Scientist: The target is an antiterminator from Pectobacteriaceae, with this sequence: MTDELKLTQAQKYWLQPILDQFGAWVYSGRLDRRQTSIISQFMARMRPAEYPSRPMCSDDDGRLISAIWDELYATSRTAWVLIFCRYVYGSSDRHLARVYRDALMIGDDSAAASNDPVKCLMSRRVPAHRPVDIPSISTCRRESLAMIESAEMLVYLRLTGALAERDRLNAQRKKLNGSR

The starting minibinder is: HFKKPGKFLKVLGRFMPQLKEVGEKVLAKFTPASSEDDIKAFMKDNGLNDDRINAVMELLRVRAN

Predicted starting complex, target first:
């Protein structure tokens, strides 16, 4: 049995390709939360003219995972931004460390709750005076990976439950169509 | 008692300090035998929104097993 609140290797092998395919689905513009959504607007500006194709999840899976992503956003904006950068943009561990450090410099979740955390991090502003406890970049690398790991655990728990519920509802729907 | 409360609180604190603070109160008041509805109601009274309550409950269930 693995360490508590940490995915086993088998669980990672199951989850990470699913999140990669979801990230590709988001990057392709399939996540249409609204024409005015920050994600849609940001992706429209930043999308390269030539983007290597990646396997995408289905639209049904994409909508399901998007709802779980929204729950994560409501739980922790910094965790959301890190997992977004990792799976939608494929950000390196070094870039994730920088994103994490920039989130600490912008402030806690109170500041993130008043502002869109993607928008805040994309502004690339550095505060005029640093918070006293800015960790080293190597510490930020470890902490960002630990935060992503915790976010993946939460997503895993929610996704396995959501897939089981979808399967249950589909089976119930087939029974109600019992003329077949 | 819930198992390994330090790791649970550490993970909650990674997500946000309010979750750690409420998590400490949950661990002090409830056990794995407690009703989930009672724990959820307590967390709602302590200012957590439904998404945060559900996240804490998902992690708490891992500790109960």
């Amino acid at each position: 049995m693995t360490d508590e609140l940490k995915l086993t290797q088998a669980q990672k092998y199951w989850l990470q390709p699913i999140l990669d395919q979801f990230g590709a689905w988001v990057y392709s513009g399939r996540l249409d939360r609204r024409q005015t959504s920050i994600i849609s607007q940001f992706m429209a500006r930043m999308r390269p003219a030539e983007y290597p194709s990646r396997p995408m999840c289905s639209d049904d899976d994409g909508r399901l995972i998007s709802a779980i992503w929204d729950e994560l956003y409501a739980t922790s904006r910094t965790a959301w931004v890190l997992i977004f950068c990792r799976y939608v943009y494929g950000s390196s561990d070094r870039h994730l460390a920088r994103v994490y450090r920039d989130a600490l410099m912008i402030g806690d979740d109170s500041a993130a709750a008043s502002n869109d955390p993607v928008k805040c991090l994309m502004s690339r502003r550095v505060p005029a005076h640093r918070p006293v406890d800015i960790p080293s970049i190597s510490t930020c690398r470890r902490e960002s990976l630990a935060m992503i790991e915790s976010a993946e655990m939460l997503v895993y728990l929610r996704l396995t439950g959501a897939l089981a519920e979808r399967d249950r509802l589909n089976a119930q729907r087939k029974k109600l169509n019992g003329s077949r | 008692h819930f198992k390994k409360p330090g790791k649970f609180l550490k993970v909650l604190g990674r997500f946000m300090p309010q979750l750690k603070e409420v998590g400490e109160k949950v661990l002090a008041k409830f056990t794995p035998a407690s009703s989930e509805d009672d724990i959820k109601a307590f967390m709602k009274d302590n200012g957590l929104n439904d998404d945060r309550i559900n996240a804490v409950m998902e992690l708490l269930r891992v500790r109960a097993n």

All structures and outcomes here are computed predictions, untested by experiment.

Is it true that the binder's E58D variant binds more poorly than the starting design, our reference?

Colleague: No, predicted binding is comparable. E58, in the binder's fourth helix, rests against target R158. The shorter aspartate forms a salt bridge with that arginine, while binder L59 loses contact with target L5. The gain and loss may cancel, and the reference stays.

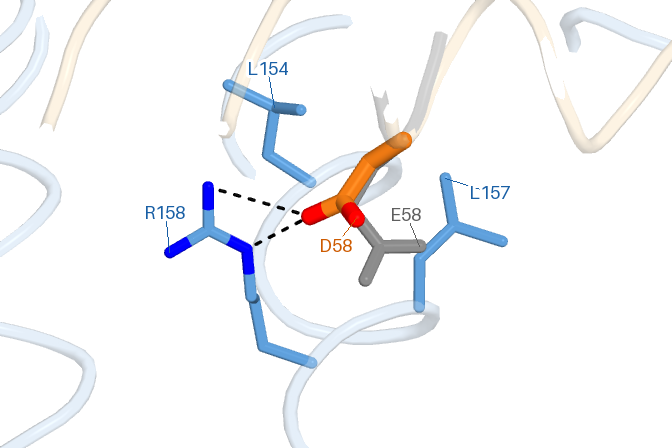
E58D beside target L154, L157 and R158, with the old side chain gray, the new one orange and target residues blue. Throughout, dashed lines are the polar contacts of just the one model drawn; the text goes by what most predictions agree on, which may be fewer bonds.

Scientist: Does L19S make this a better or a worse binder?

Colleague: A far worse one, by prediction. L19, in the binder's second helix, only grazes target T75, and the serine variant cannot be placed reliably on the target. So slight a contact hardly explains the loss. Perhaps leucine supports the binder's own fold in a way that a small polar residue cannot.

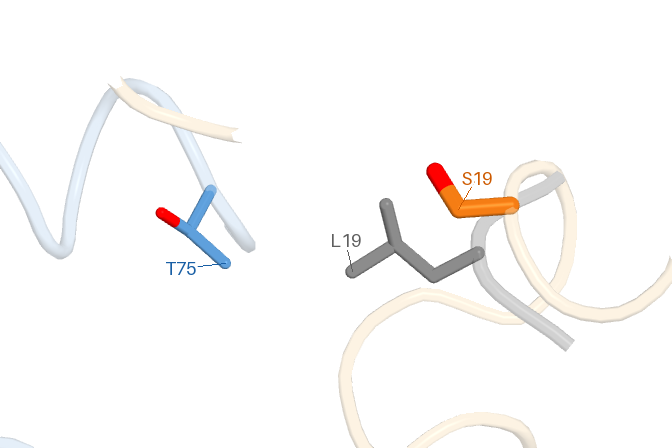
L19S near target T75, with the variant laid onto the reference's pose.

Scientist: True or false: compared with the reference, K7Y changes binding very little.

Colleague: False; predicted binding deteriorates sharply. K7, in the binder's first helix, forms a salt bridge with target D3, and with tyrosine there is no dependable bound arrangement. This acidic stretch of the target probably suits a flexible, positive side chain better than a neutral ring.

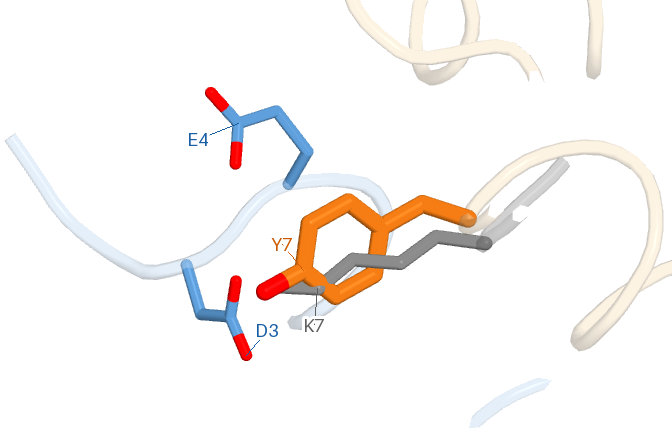
K7Y near target D3 and E4, with the variant superimposed on the reference's pose.

Scientist: Would M16S count as an affinity-maturing change?

Colleague: Yes, it raises predicted affinity. M16 sits in a binder loop and just brushes target T75, whereas serine forms a hydrogen bond with target D109. Exchanging a little-used hydrophobic side chain for a polar partner to that aspartate may be what helps. This variant becomes the reference.

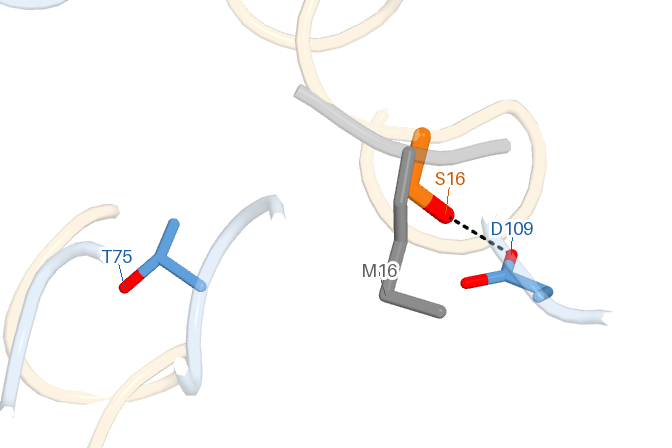
M16S with target T75 and D109.

Scientist: Is the D51A variant worth pursuing for binding?

Colleague: Yes, it is predicted to bind far better. D51, in the binder's fourth helix, lies against target E71 and A74, bringing its negative charge close to the glutamate's. Alanine keeps those contacts and presumably relieves the repulsion. Binder N54 also gains a hydrogen bond to target E71. D51A joins M16S in the reference.

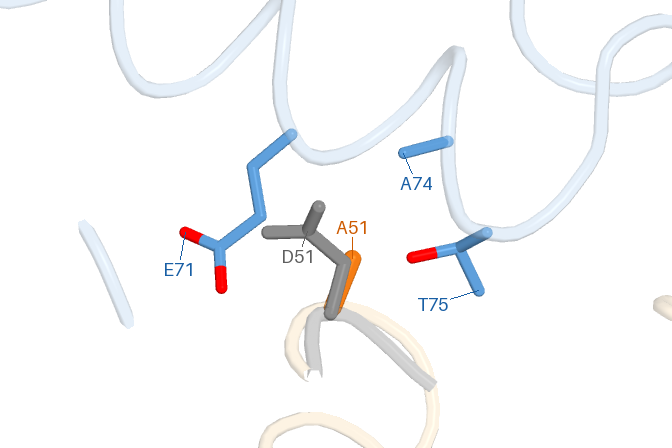
D51A with target E71, A74 and T75.

Scientist: Would R63P strengthen the binder's grip on the target?

Colleague: No, it weakens the modelled grip. R63, near the end of the binder's fourth helix, leans on target L5, while proline only skims target E4. Binder L59 also loses target L154, and new contacts from binder H1 to target L5 and binder V62 to target M153 apparently do not compensate. Proline lacks a backbone amide hydrogen, so it may also disturb the helix.

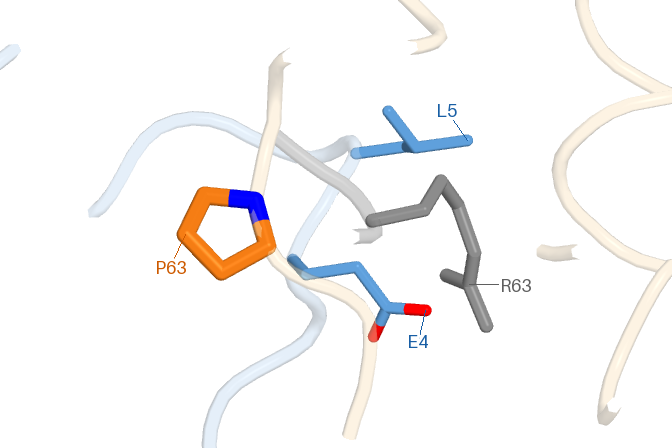
R63P with target E4 and L5.

Scientist: Is it true that the K4H variant binds more poorly than the reference?

Colleague: No, computed binding is comparable. In the reference, K4 lies in a binder loop with no persistent target contact. Histidine settles against target D3, and binder K7 picks up contact with target E4, but these additions seem to be worth little. The reference keeps lysine.

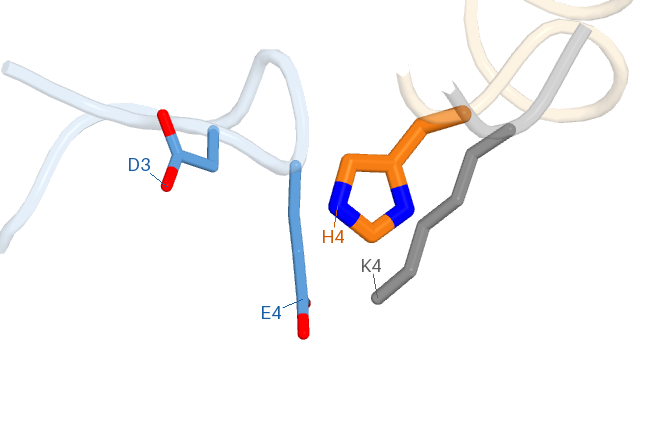
K4H with target D3 and E4.

Scientist: How would you assess R14S: a better binder or a worse one?

Colleague: A worse binder, according to the prediction. R14, in the binder's first helix, lies against target A146 and hydrogen-bonds to target S150. Serine keeps a hydrogen bond to S150 but no longer reaches A146, which suggests that the long side chain's packing matters too.

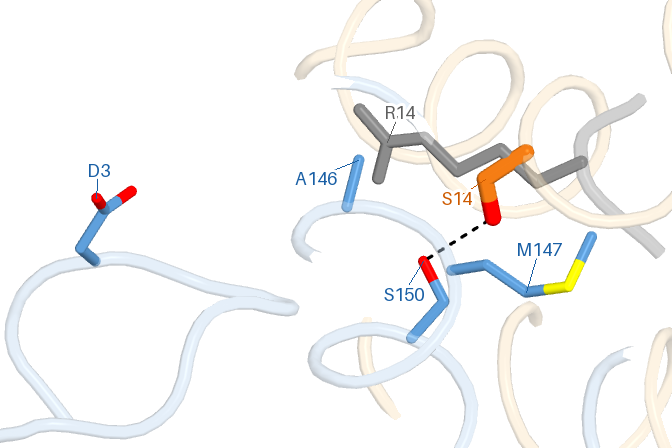
R14S with target D3, A146, M147 and S150.

Scientist: True or false: V11S/R14Q makes very little difference to binding.

Colleague: False; modelled binding deteriorates greatly. Both changes are in the binder's first helix. S11 still touches target L5, as valine did, though a hydroxyl is a poorer chemical match for leucine. Q14 keeps contact with target A146 but loses the hydrogen bond to target S150. Binder V62 also comes away from target L5. Since the changes come together, the loss cannot be assigned to either.

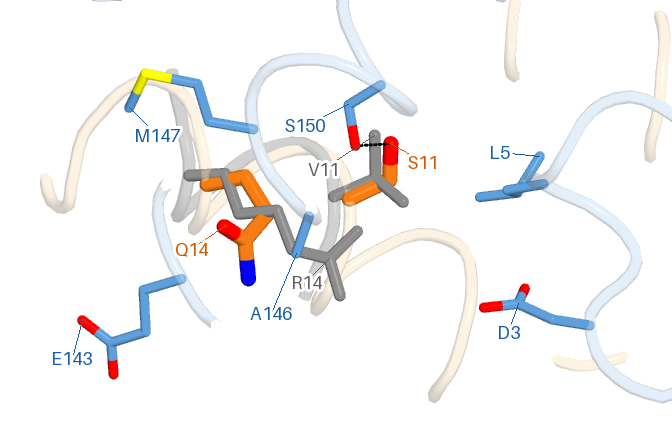
V11S/R14Q with target D3, L5, E143, A146, M147 and S150.

Scientist: Would E58D/R63I be considered affinity-maturing?

Colleague: Yes, the pair improves expected affinity. In the current reference, binder E58 already forms a salt bridge with target R158; aspartate preserves it and adds contact with target L157. Further along the fourth helix, isoleucine takes over arginine's contact with target L5, offering a wholly hydrophobic partner. The hydrogen bond from binder N54 to target E71 is lost.

E58D alone made little difference, which hints at a role for isoleucine, but that comparison used an earlier reference, so the credit stays with the pair. Both changes are carried forward.

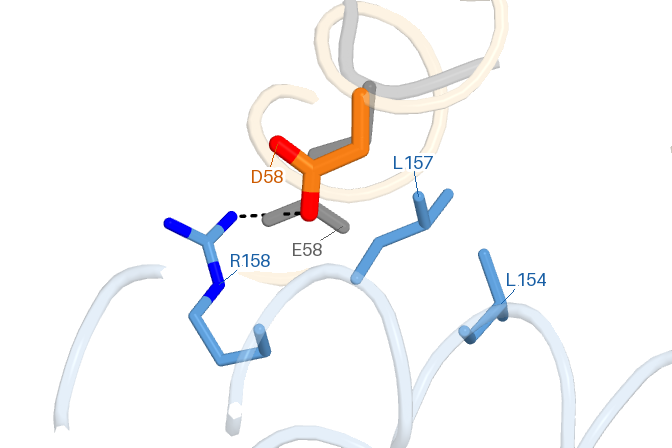
E58D with target L154, L157 and R158.

Scientist: Is K4N/A55M worth pursuing?

Colleague: Not for binding, which is predicted to stay about the same. Binder K4 now touches target D3, and asparagine keeps that contact while adding a hydrogen bond to its backbone. In the binder's fourth helix, A55 meets target L154, and methionine reaches target T75 as well. Binder K7 gains contact with target L5, while binder D58 loses target L157. The added contacts bring no clear net benefit, so neither change is kept.

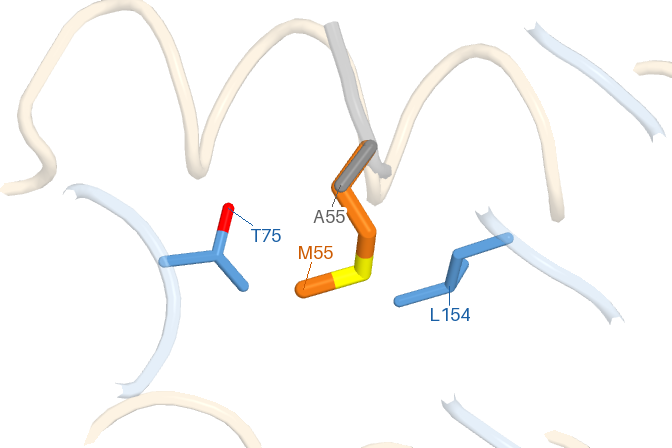
A55M with target T75 and L154.

Scientist: Would A51S tighten the binder's hold?

Colleague: No, predicted binding stays roughly where it was. Serine sits against target E71 and A74 just as alanine does. Being small and uncharged seems sufficient here, with no evident gain from the hydroxyl. Alanine remains in the reference.

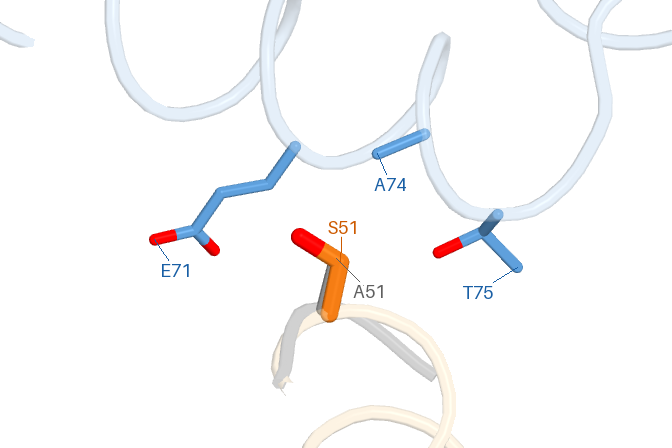
A51S with target E71, A74 and T75.

Scientist: Is it true that A51S/A55L binds more poorly than the reference?

Colleague: Yes, it is predicted to. Binder S51 retains alanine's contacts with target E71 and A74, and binder L55 still meets target L154. Further along the helix, however, binder D58 loses target L157 and binder L59 loses target L154. A51S alone is tolerated in this same reference, which points to leucine, by itself or combined with serine. Its branched side chain may crowd the interface where the more flexible methionine could adapt.

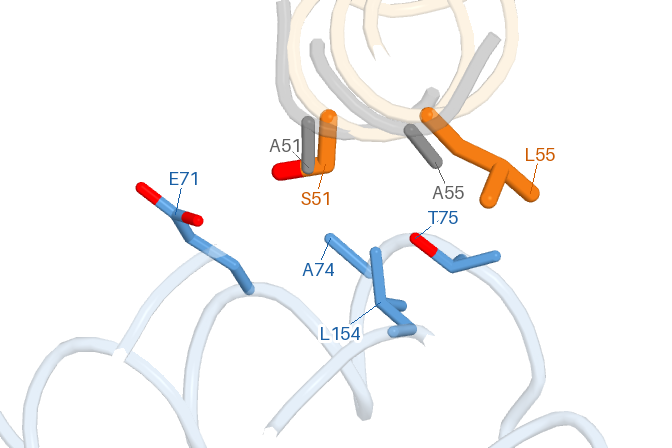
A51S/A55L with target E71, A74, T75 and L154.

Scientist: Does A51N give a better or a worse binder?

Colleague: A worse one, as modelled. Asparagine keeps the contacts with target E71 and A74, but N49, in the neighbouring binder loop, loses its hydrogen bond to the backbone of target A74. Asparagine is neutral, so size may matter here as well as charge: alanine and serine both fare well, while the larger asparagine and aspartate do not.

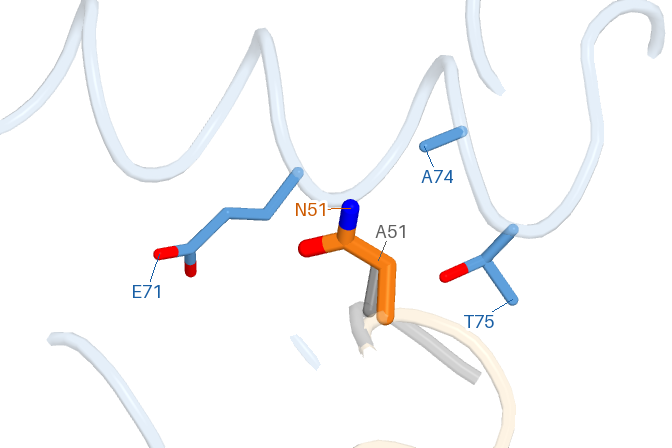
A51N with target E71, A74 and T75.

Scientist: True or false: V11F changes binding very little.

Colleague: True, as far as the prediction goes. Binder V11 touches target L5, and phenylalanine extends to target S150, M153 and L154 as well. Meanwhile binder F15 loses contact with target A151. The new ring may gain ground partly at its neighbour's expense, and the reference keeps valine.

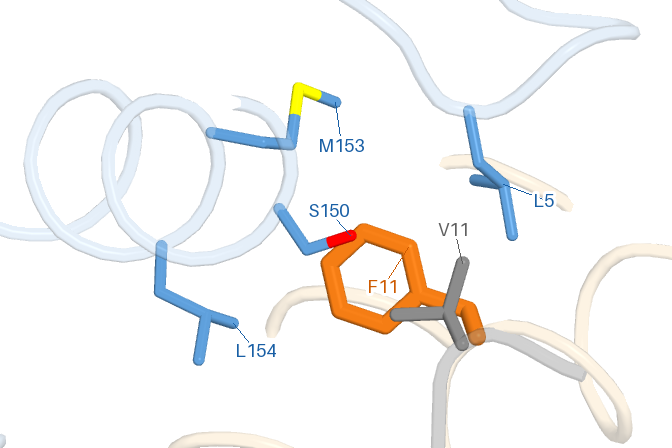
V11F with target L5, S150, M153 and L154.

Scientist: Which design is best overall?

Colleague: The one carrying M16S/D51A/E58D/R63I. It is predicted to bind far better than the starting design, and its interface is modelled with confidence. Its sequence is: HFKKPGKFLKVLGRFSPQLKEVGEKVLAKFTPASSEDDIKAFMKDNGLNDARINAVMDLLRVIAN

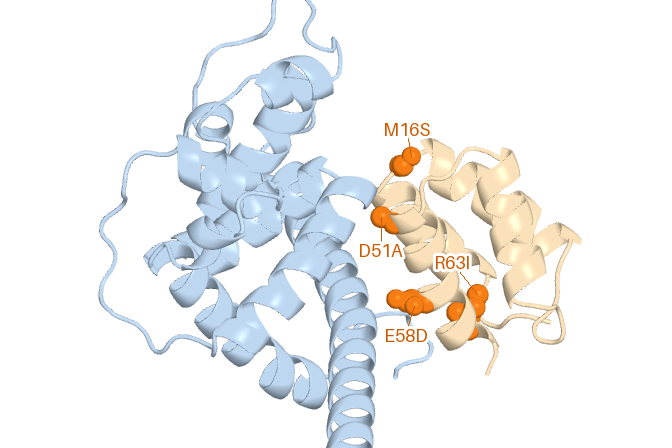
The whole final complex, with the target pale blue, the binder pale orange and the side chains of M16S/D51A/E58D/R63I as orange spheres.

Scientist: What does this target want from a binder?

Colleague: The predictions favor hydrophobic contacts from the binder's first and fourth helices, supported by matching charges. Binder V11, V62 and I63 gather around target L5, while binder F15, A55 and L59 cover target L154. F15 also touches target S76, A79, S150 and A151, though no variant tests its importance.

Among the binder's polar positions, they favor lysine at 7, which pairs with target D3 at the start and E4 in the final design, and arginine at 14, which both reaches target A146 and hydrogen-bonds to target S150. An acidic residue at 58 complements target R158, and position 51, facing target E71, does best small and uncharged. Serine is preferred to methionine at 16, although its hydrogen bond to target D109 does not appear in the final interface.

In the binder, the predictions argue against a negative charge or asparagine at 51, proline at 63, tyrosine at 7, serine at 14 or 19, the V11S/R14Q pair, and probably leucine at 55. Larger side chains at 11 and 55 can touch more of the target without improving predicted binding, so judge each new contact alongside what its neighbours lose.